# Single-residue changes in a minibinder against purine nucleoside phosphorylase

The target is purine nucleoside phosphorylase from Maritalea.

Target sequence: MTDIAQKADHLSFDGIAHGFFGRAGGVSPAPFDSLNVSIKQGDSQENVTANLTIIADQLGIQPSKFGLLKQVHSINVVQFDGKADWDNRPEADGIVSNVPGTAIGIQTADCGPVLFCDPDNKVIGACHAGWKGAVGGIVHRTLDAMEELGANRHKIHAVLGPCIHPENYEVGDEFKANVLKDWPELEGHFPYPPGATKPHFDLPGTIMHQLESAHLHTAAHLDICTYAKNETYFSHRKATHLDTKTGRQLSAIAIL

Starting binder sequence: MPDFDPSSQSQEAFRRYSREARRRYAPLLRRNGFDVRKVTNVWIRGGYLWFRSDGISYMIRIE

The predicted pose of the binder on its target:
Amino acid sequence: MTDIAQKADHLSFDGIAHGFFGRAGGVSPAPFDSLNVSIKQGDSQENVTANLTIIADQLGIQPSKFGLLKQVHSINVVQFDGKADWDNRPEADGIVSNVPGTAIGIQTADCGPVLFCDPDNKVIGACHAGWKGAVGGIVHRTLDAMEELGANRHKIHAVLGPCIHPENYEVGDEFKANVLKDWPELEGHFPYPPGATKPHFDLPGTIMHQLESAHLHTAAHLDICTYAKNETYFSHRKATHLDTKTGRQLSAIAIL
Amino acid sequence: MPDFDPSSQSQEAFRRYSREARRRYAPLLRRNGFDVRKVTNVWIRGGYLWFRSDGISYMIRIE
Repeated sequence: MTDIAQKADHLSFDGIAHGFFGRAGGVSPAPFDSLNVSIKQGDSQENVTANLTIIADQLGIQPSKFGLLKQVHSINVVQFDGKADWDNRPEADGIVSNVPGTAIGIQTADCGPVLFCDPDNKVIGACHAGWKGAVGGIVHRTLDAMEELGANRHKIHAVLGPCIHPENYEVGDEFKANVLKDWPELEGHFPYPPGATKPHFDLPGTIMHQLESAHLHTAAHLDICTYAKNETYFSHRKATHLDTKTGRQLSAIAIL
Repeated sequence: MPDFDPSSQSQEAFRRYSREARRRYAPLLRRNGFDVRKVTNVWIRGGYLWFRSDGISYMIRIE
């Protein structure tokens, strides 16, 4: 298979490449099989570098022009200057670029990857939205950074990629109470699926609400649960339930 | 059309609303590259048209 990434039609513009990559098409062995981009749970640096190089080739971008982050569940965003050092990544959870010939990427295993594009002004963005980043405003911070690079907010298209869905994201009463103390508007994002005795968290719904409040041209949600589709995507929660290790996928966008 | 809340309405009410919204906003959908025949679950909130197409959930600005 030459096409190893999920695509979104509303990010498919002339001179823009993107992909929501999953498990397929890499070199890593189980339990990181196969397109893992993180050394965190014991995959080798050689395998991860090879996998990142495969992704760069799929996007048509040189590795030295492929901006990646040390993600720390913050709301910090960096402007990518077009010079990547994969061994010395900035600490942030959002990244933006307006430099032709660059790509930017976000790694996940259940958290929400969001890709952004202003195709008219050629500004791209990506952010990592876990529950903390989502409620803390990483989406709005990433969009602000895109505007600083010349994006027009009303021309931006956004896509939320594969992430954990509420039916598989059990949290607990204390977690819910702590979040609602600071963020009471999130009351509707703690459903109780059939048979549940504890609240679950609606991460994709929370992220889509943030995208709605941003007044973009379009936004989309791929409606793919990483936990449910673990044969295709890495899931930290699923690996924890199976008492095994796992990898992380990359979601990426490029200006060609 | 008025804003709609699918979570507080019956499935029948939503299906009726959705058919009318799809018909009314077909030009908007076409301008944004959608095949209206594939569009389902259409409703309005917050200045956005919300809908599904090809298994994906969308919102697009009405303005």

All structures and effects on binding are computed, and none has been tested experimentally.

## Round 1: Met59Leu

Met59, in the binder's third strand, rests against target Met208, Leu211, Glu212 and Ala219, and pairs its backbone with Ala219. The binder with Met59Leu should bind less avidly than the starting design, which remains the current lead. Leucine keeps the backbone pairing and touches Glu212 and Ala219, but loses Met208 and Leu211. Its shorter, branched side chain probably cannot reach these hydrophobic helix residues.

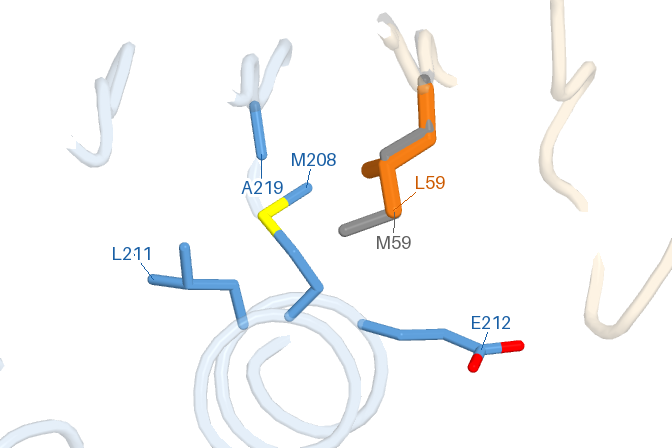
Met59Leu near target Met208, Leu211, Glu212 and Ala219, with the old side chain gray, the new one orange and target residues blue. Dashes in these pictures mark polar contacts in a single prediction; the description keeps to bonds found in a majority of the models.

## Round 2: Phe34Asn

Phe34, in a binder loop, lies against target His10. The Phe34Asn variant's predicted grip is looser than the current lead's. Asparagine makes no lasting target contact. Binder Asn32 trades its backbone hydrogen bond to His10 for a side-chain one, and binder Tyr48 gains contact with target Leu216. A small polar group seems a poor substitute for an aromatic ring against the histidine.

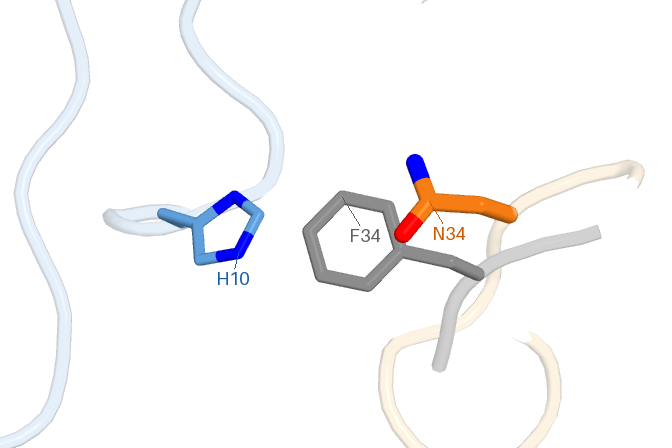
Phe34Asn beside target His10.

## Round 3: Arg45Glu

Arg45, in the binder's first strand, forms a salt bridge with target Glu212. Arg45Glu is predicted to weaken binding greatly. The variant cannot be placed reliably on the target, so its contacts are unknown. Losing the salt bridge is a likely cause, perhaps compounded by repulsion between the glutamates.

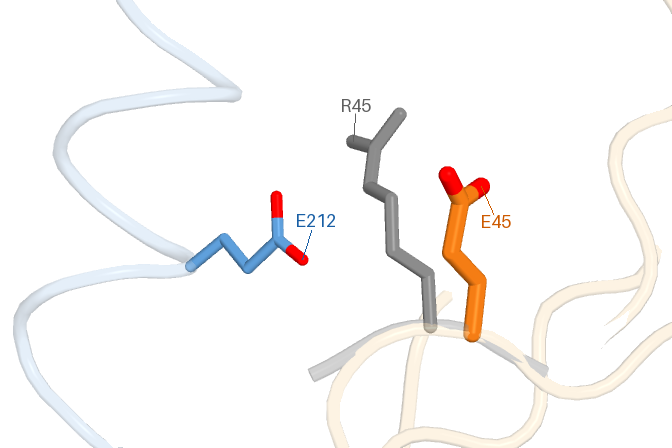
Arg45Glu beside target Glu212.

## Round 4: Tyr58Leu

Tyr58, in the binder's third strand, touches target His10 and Ala220. Following Tyr58Leu, the target is expected to be bound about as well as by the current lead. Leucine keeps both contacts, although binder Phe34 loses touch with His10 and binder Asn32 loses its backbone hydrogen bond to it. A nonpolar side chain appears sufficient here, but the change is not carried forward.

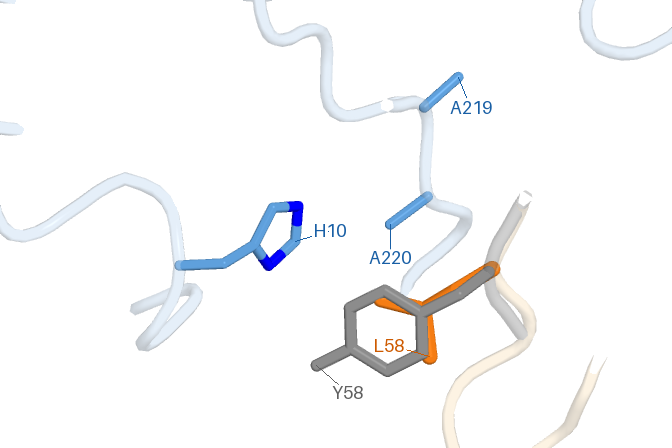
Tyr58Leu near target His10, Ala219 and Ala220.

## Round 5: Tyr48Lys

Tyr48, in the binder's second strand, lies against target Glu212 and His215 and hydrogen-bonds to the backbone of His215 and Leu216. The binder with Tyr48Lys is predicted to bind less avidly than the current lead. Lysine touches and hydrogen-bonds to His215 alone, while binder Arg61 loses its contact and backbone pairing with target His217. A long, positive side chain may sit poorly this close to the binder's own arginines.

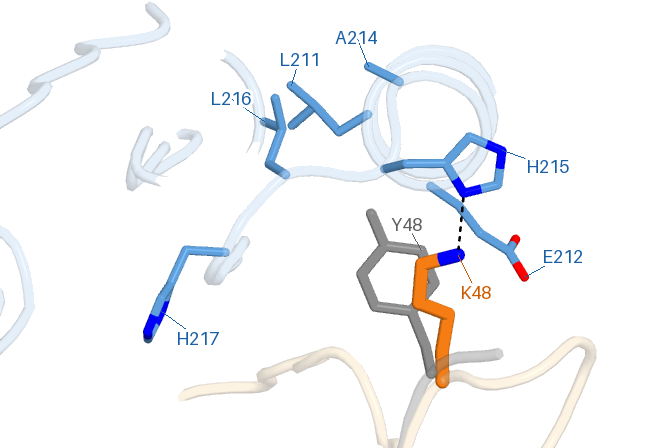
Tyr48Lys near target Glu212, His215, Leu216 and His217.

## Round 6: Phe34Thr

Binder Phe34, which covers target His10, now becomes threonine. The variant's modeled grip is far looser than the current lead's, and no dependable bound arrangement emerges. Like asparagine, threonine is probably too small and polar to replace the ring, though why it fares worse still is unclear.

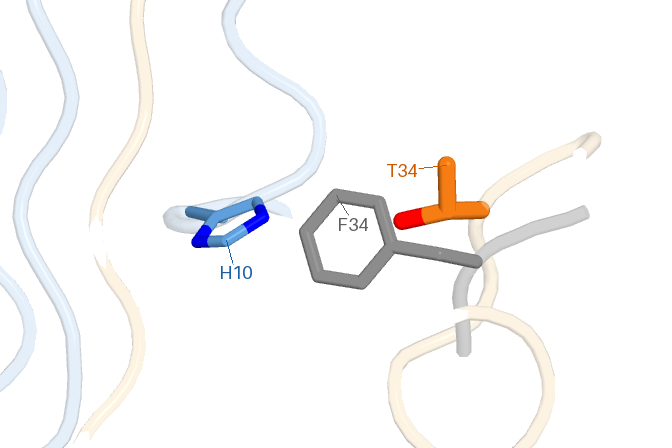
Phe34Thr beside target His10.

## Round 7: Tyr58His

Histidine replaces binder Tyr58, the residue against target His10 and Ala220. The change sharply weakens predicted binding. His58 keeps both contacts and adds a hydrogen bond to His10, while binder Asn32 loses its backbone bond to that residue. The same loss is tolerated with leucine, so the contacts do not explain the drop. The position may prefer a more hydrophobic side chain.

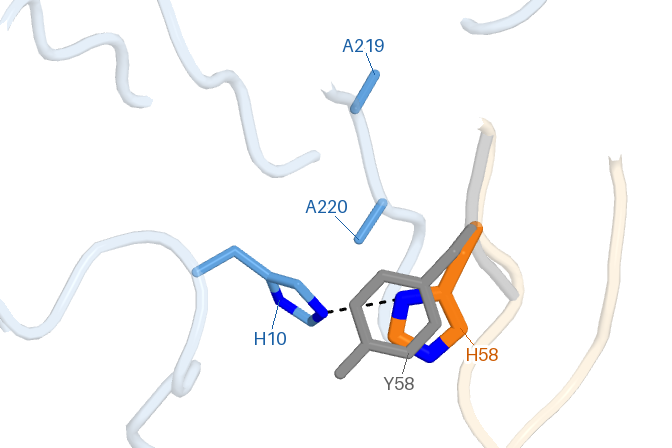
Tyr58His near target His10, Ala219 and Ala220.

## Round 8: Arg61Gln

Arg61, in the binder's third strand, touches target Leu216 and His217 and pairs its backbone with His217. Following Arg61Gln, the target should be bound about as well as before. Glutamine preserves these interactions and adds a hydrogen bond to target His154, which suggests that the positive charge is dispensable. The current lead keeps Arg61.

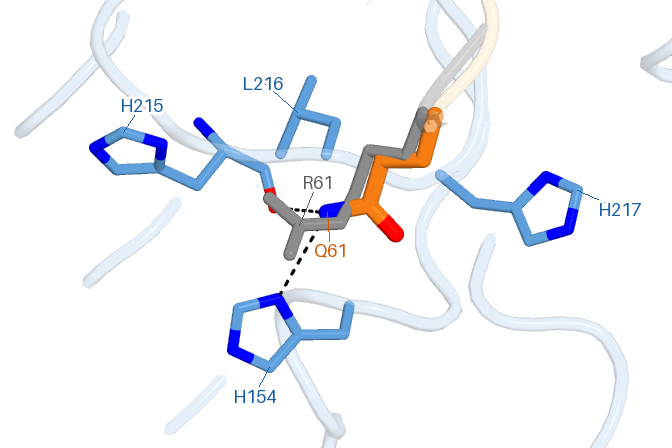
Arg61Gln near target His154, His215, Leu216 and His217.

## Round 9: Tyr48Arg

Arginine replaces binder Tyr48, which contacts target Glu212, His215 and Leu216. The binder with Tyr48Arg is expected to bind less avidly than the current lead. Arg48 lies against Glu212, forms a salt bridge with it, and hydrogen-bonds to its backbone and to His215. These favorable-looking contacts do not account for the result. As with lysine, a long cation may be unwelcome here, perhaps because binder Arg45 already pairs with Glu212.

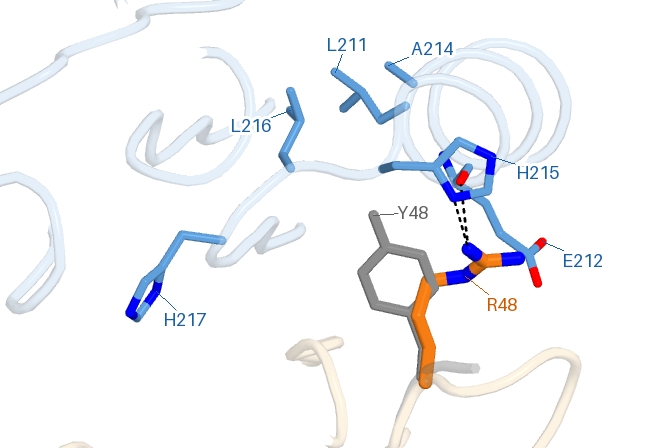
Tyr48Arg near target Glu212, His215, Leu216 and His217.

## Round 10: Gly55Ala

Gly55, in a binder loop, only grazes target Leu222 and Asp223. The Gly55Ala variant's computed grip is essentially no tighter or looser than before. Alanine stays just as peripheral, and binder Asn32 loses its backbone hydrogen bond to target His10. The added methyl group probably has too little to touch, and the change is not kept.

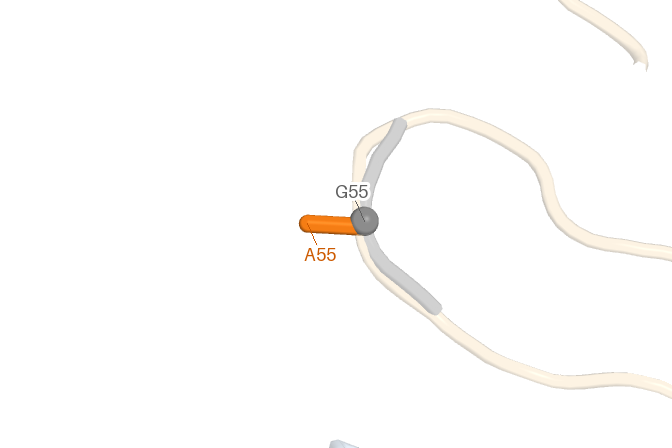
Gly55Ala, with no target residue close enough to be drawn.

## Round 11: Ile56Arg

Ile56, in the binder's third strand, rests against target Leu222. Ile56Arg is predicted to strengthen binding, and the variant becomes the current lead. Arginine keeps the Leu222 contact and hydrogen-bonds to target Gln6 and the backbone of Lys7, while binder Tyr58 loses touch with target His10. The gain plausibly comes from an aliphatic stem that still covers the leucine and a polar tip that reaches the target's N-terminal loop.

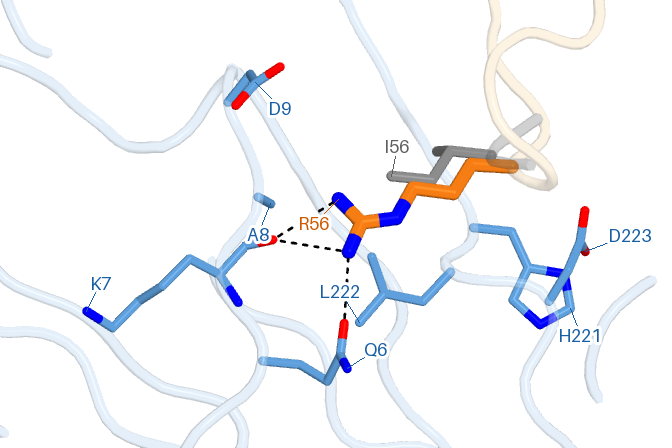
Ile56Arg near target Gln6, Lys7, Leu222 and Asp223.

## Round 12: Met59Leu

Leucine again replaces binder Met59, which touches target Met208, Leu211, Glu212 and Ala219, this time alongside Arg56. Following this change, the target is predicted to be bound far worse than by the current lead. The Met208 and Leu211 contacts disappear as before, and binder Asn32 also loses its hydrogen bond to target His217. The repeated loss supports the inference that methionine's reach matters.

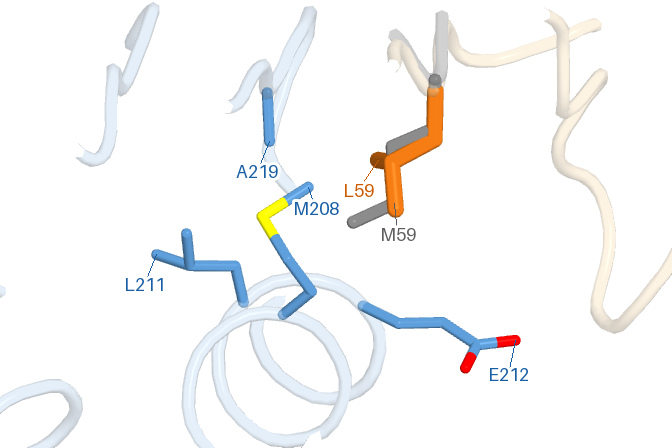
Met59Leu near target Met208, Leu211, Glu212 and Ala219.

## Round 13: Tyr48Asn

Asparagine replaces binder Tyr48, which lies against target Glu212 and His215 and bonds to the backbone of His215 and Leu216. The binder with Tyr48Asn should bind more avidly, and it becomes the current lead, carrying Arg56 as well.

Asn48 simply hydrogen-bonds to the backbone of Glu212, but other binder residues adjust. Trp50 gains contact with target Met208 and a hydrogen bond to Glu212, Arg61 gains contact with His215, and Ile60 loses target Thr218. Unlike lysine or arginine, a short neutral side chain may leave its neighbors room to settle against the target.

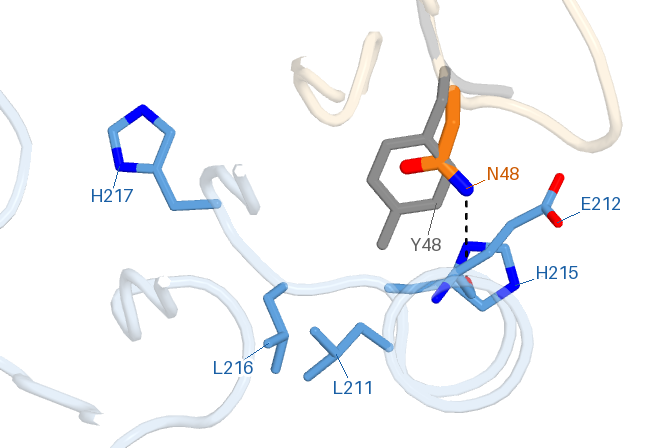
Tyr48Asn near target Leu211, Glu212, His215 and Leu216.

## Round 14: Arg45Tyr

Tyrosine replaces binder Arg45, the salt-bridge partner of target Glu212. The variant's predicted grip is much looser than the current lead's, and its position on the target is uncertain. A neutral replacement also fares badly, so the missing positive charge is a likelier common cause than repulsion alone.

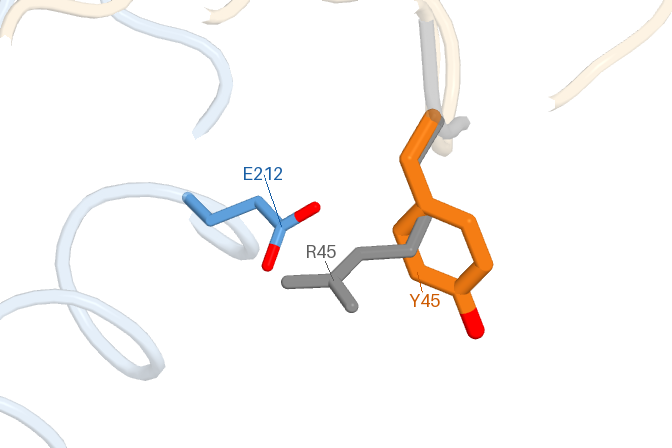
Arg45Tyr beside target Glu212, with the variant laid onto the earlier design's pose.

## Round 15: Phe34Ile

Isoleucine replaces binder Phe34 against target His10. The change weakens modeled binding relative to the current lead. Ile34 only brushes His10. Binder Tyr58 regains contact with that histidine, but binder Arg56 loses its hydrogen bond to target Gln6. Hydrophobicity alone seems insufficient, and the broad, flat ring is probably what suits His10.

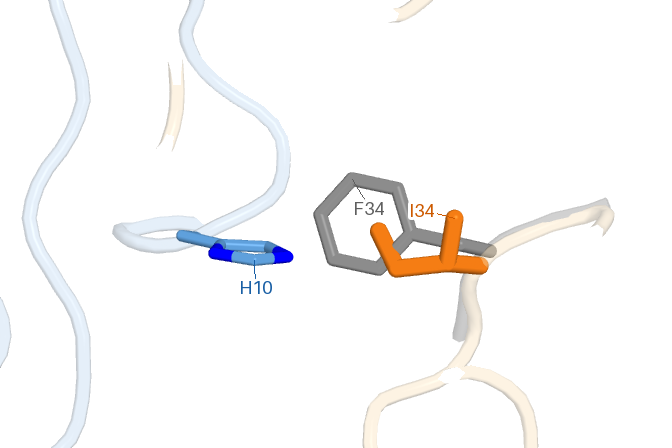
Phe34Ile beside target His10.

## Round 16: Met59Asp

Aspartate replaces binder Met59 amid target Met208, Leu211, Glu212 and Ala219. Following Met59Asp, the target is expected to be bound far worse than by the current lead, and no trustworthy complex emerges. Aspartate is even shorter than leucine and would presumably put a negative charge on a largely hydrophobic patch beside Glu212.

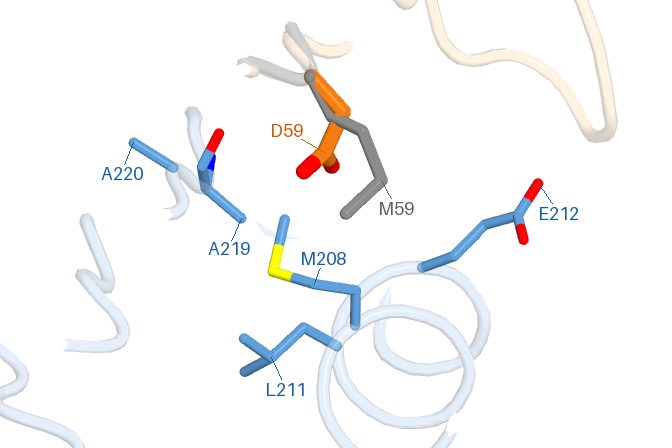
Met59Asp near target Met208, Leu211, Glu212 and Ala219, with the variant laid onto the earlier design's pose.

## Round 17: Arg45His

Histidine replaces binder Arg45 opposite target Glu212. The binder with Arg45His should bind far less avidly than the current lead. His45 touches Glu212 and hydrogen-bonds to it, but forms no salt bridge. A shorter, mostly uncharged side chain apparently cannot stand in for the ion pair.

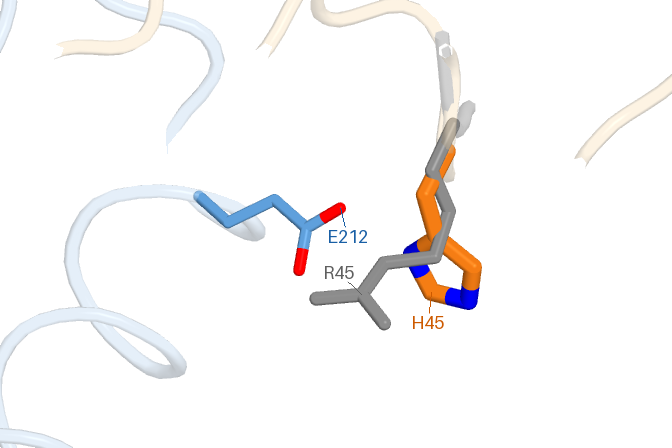
Arg45His beside target Glu212.

## The final design

The best design carries Ile56Arg and Tyr48Asn. It is predicted to bind far better than the starting binder, and its interface is modeled with confidence.

Final binder sequence: MPDFDPSSQSQEAFRRYSREARRRYAPLLRRNGFDVRKVTNVWIRGGNLWFRSDGRSYMIRIE

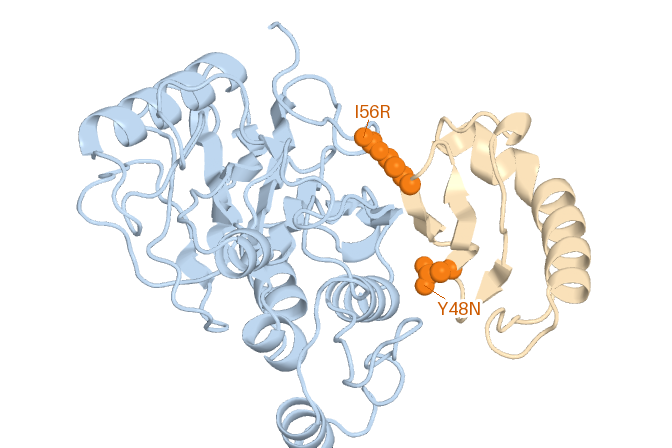
The final complex, with the target pale blue, the binder pale orange and the side chains that differ from the start shown as orange spheres.

## What the predictions favor

The predictions favor a binder strand that pairs with the target's backbone, through Ser57 to target His221, Met59 to Ala219 and Arg61 to His217. Around it, they favor methionine at binder position 59 to reach target Met208 and Leu211, arginine at 45 to pair with Glu212, and phenylalanine at 34 to cover His10. Every replacement tried at these positions lowers predicted binding.

Binder position 56 benefits from a long side chain with a hydrogen-bonding tip that reaches past target Leu222 to Gln6 and Lys7. Position 48 does best with short, neutral asparagine. Leucine at 58, glutamine at 61 and alanine at 55 are tolerated without gain. Binder Asn32, Trp50 and Arg52 also engage the target, the last through a salt bridge with Asp223, but are never varied.

The predictions argue against shortening position 59, removing the positive charge at 45 or the ring at 34, and placing lysine or arginine at 48 or histidine at 58. An added hydrogen bond or salt bridge does not by itself raise predicted affinity.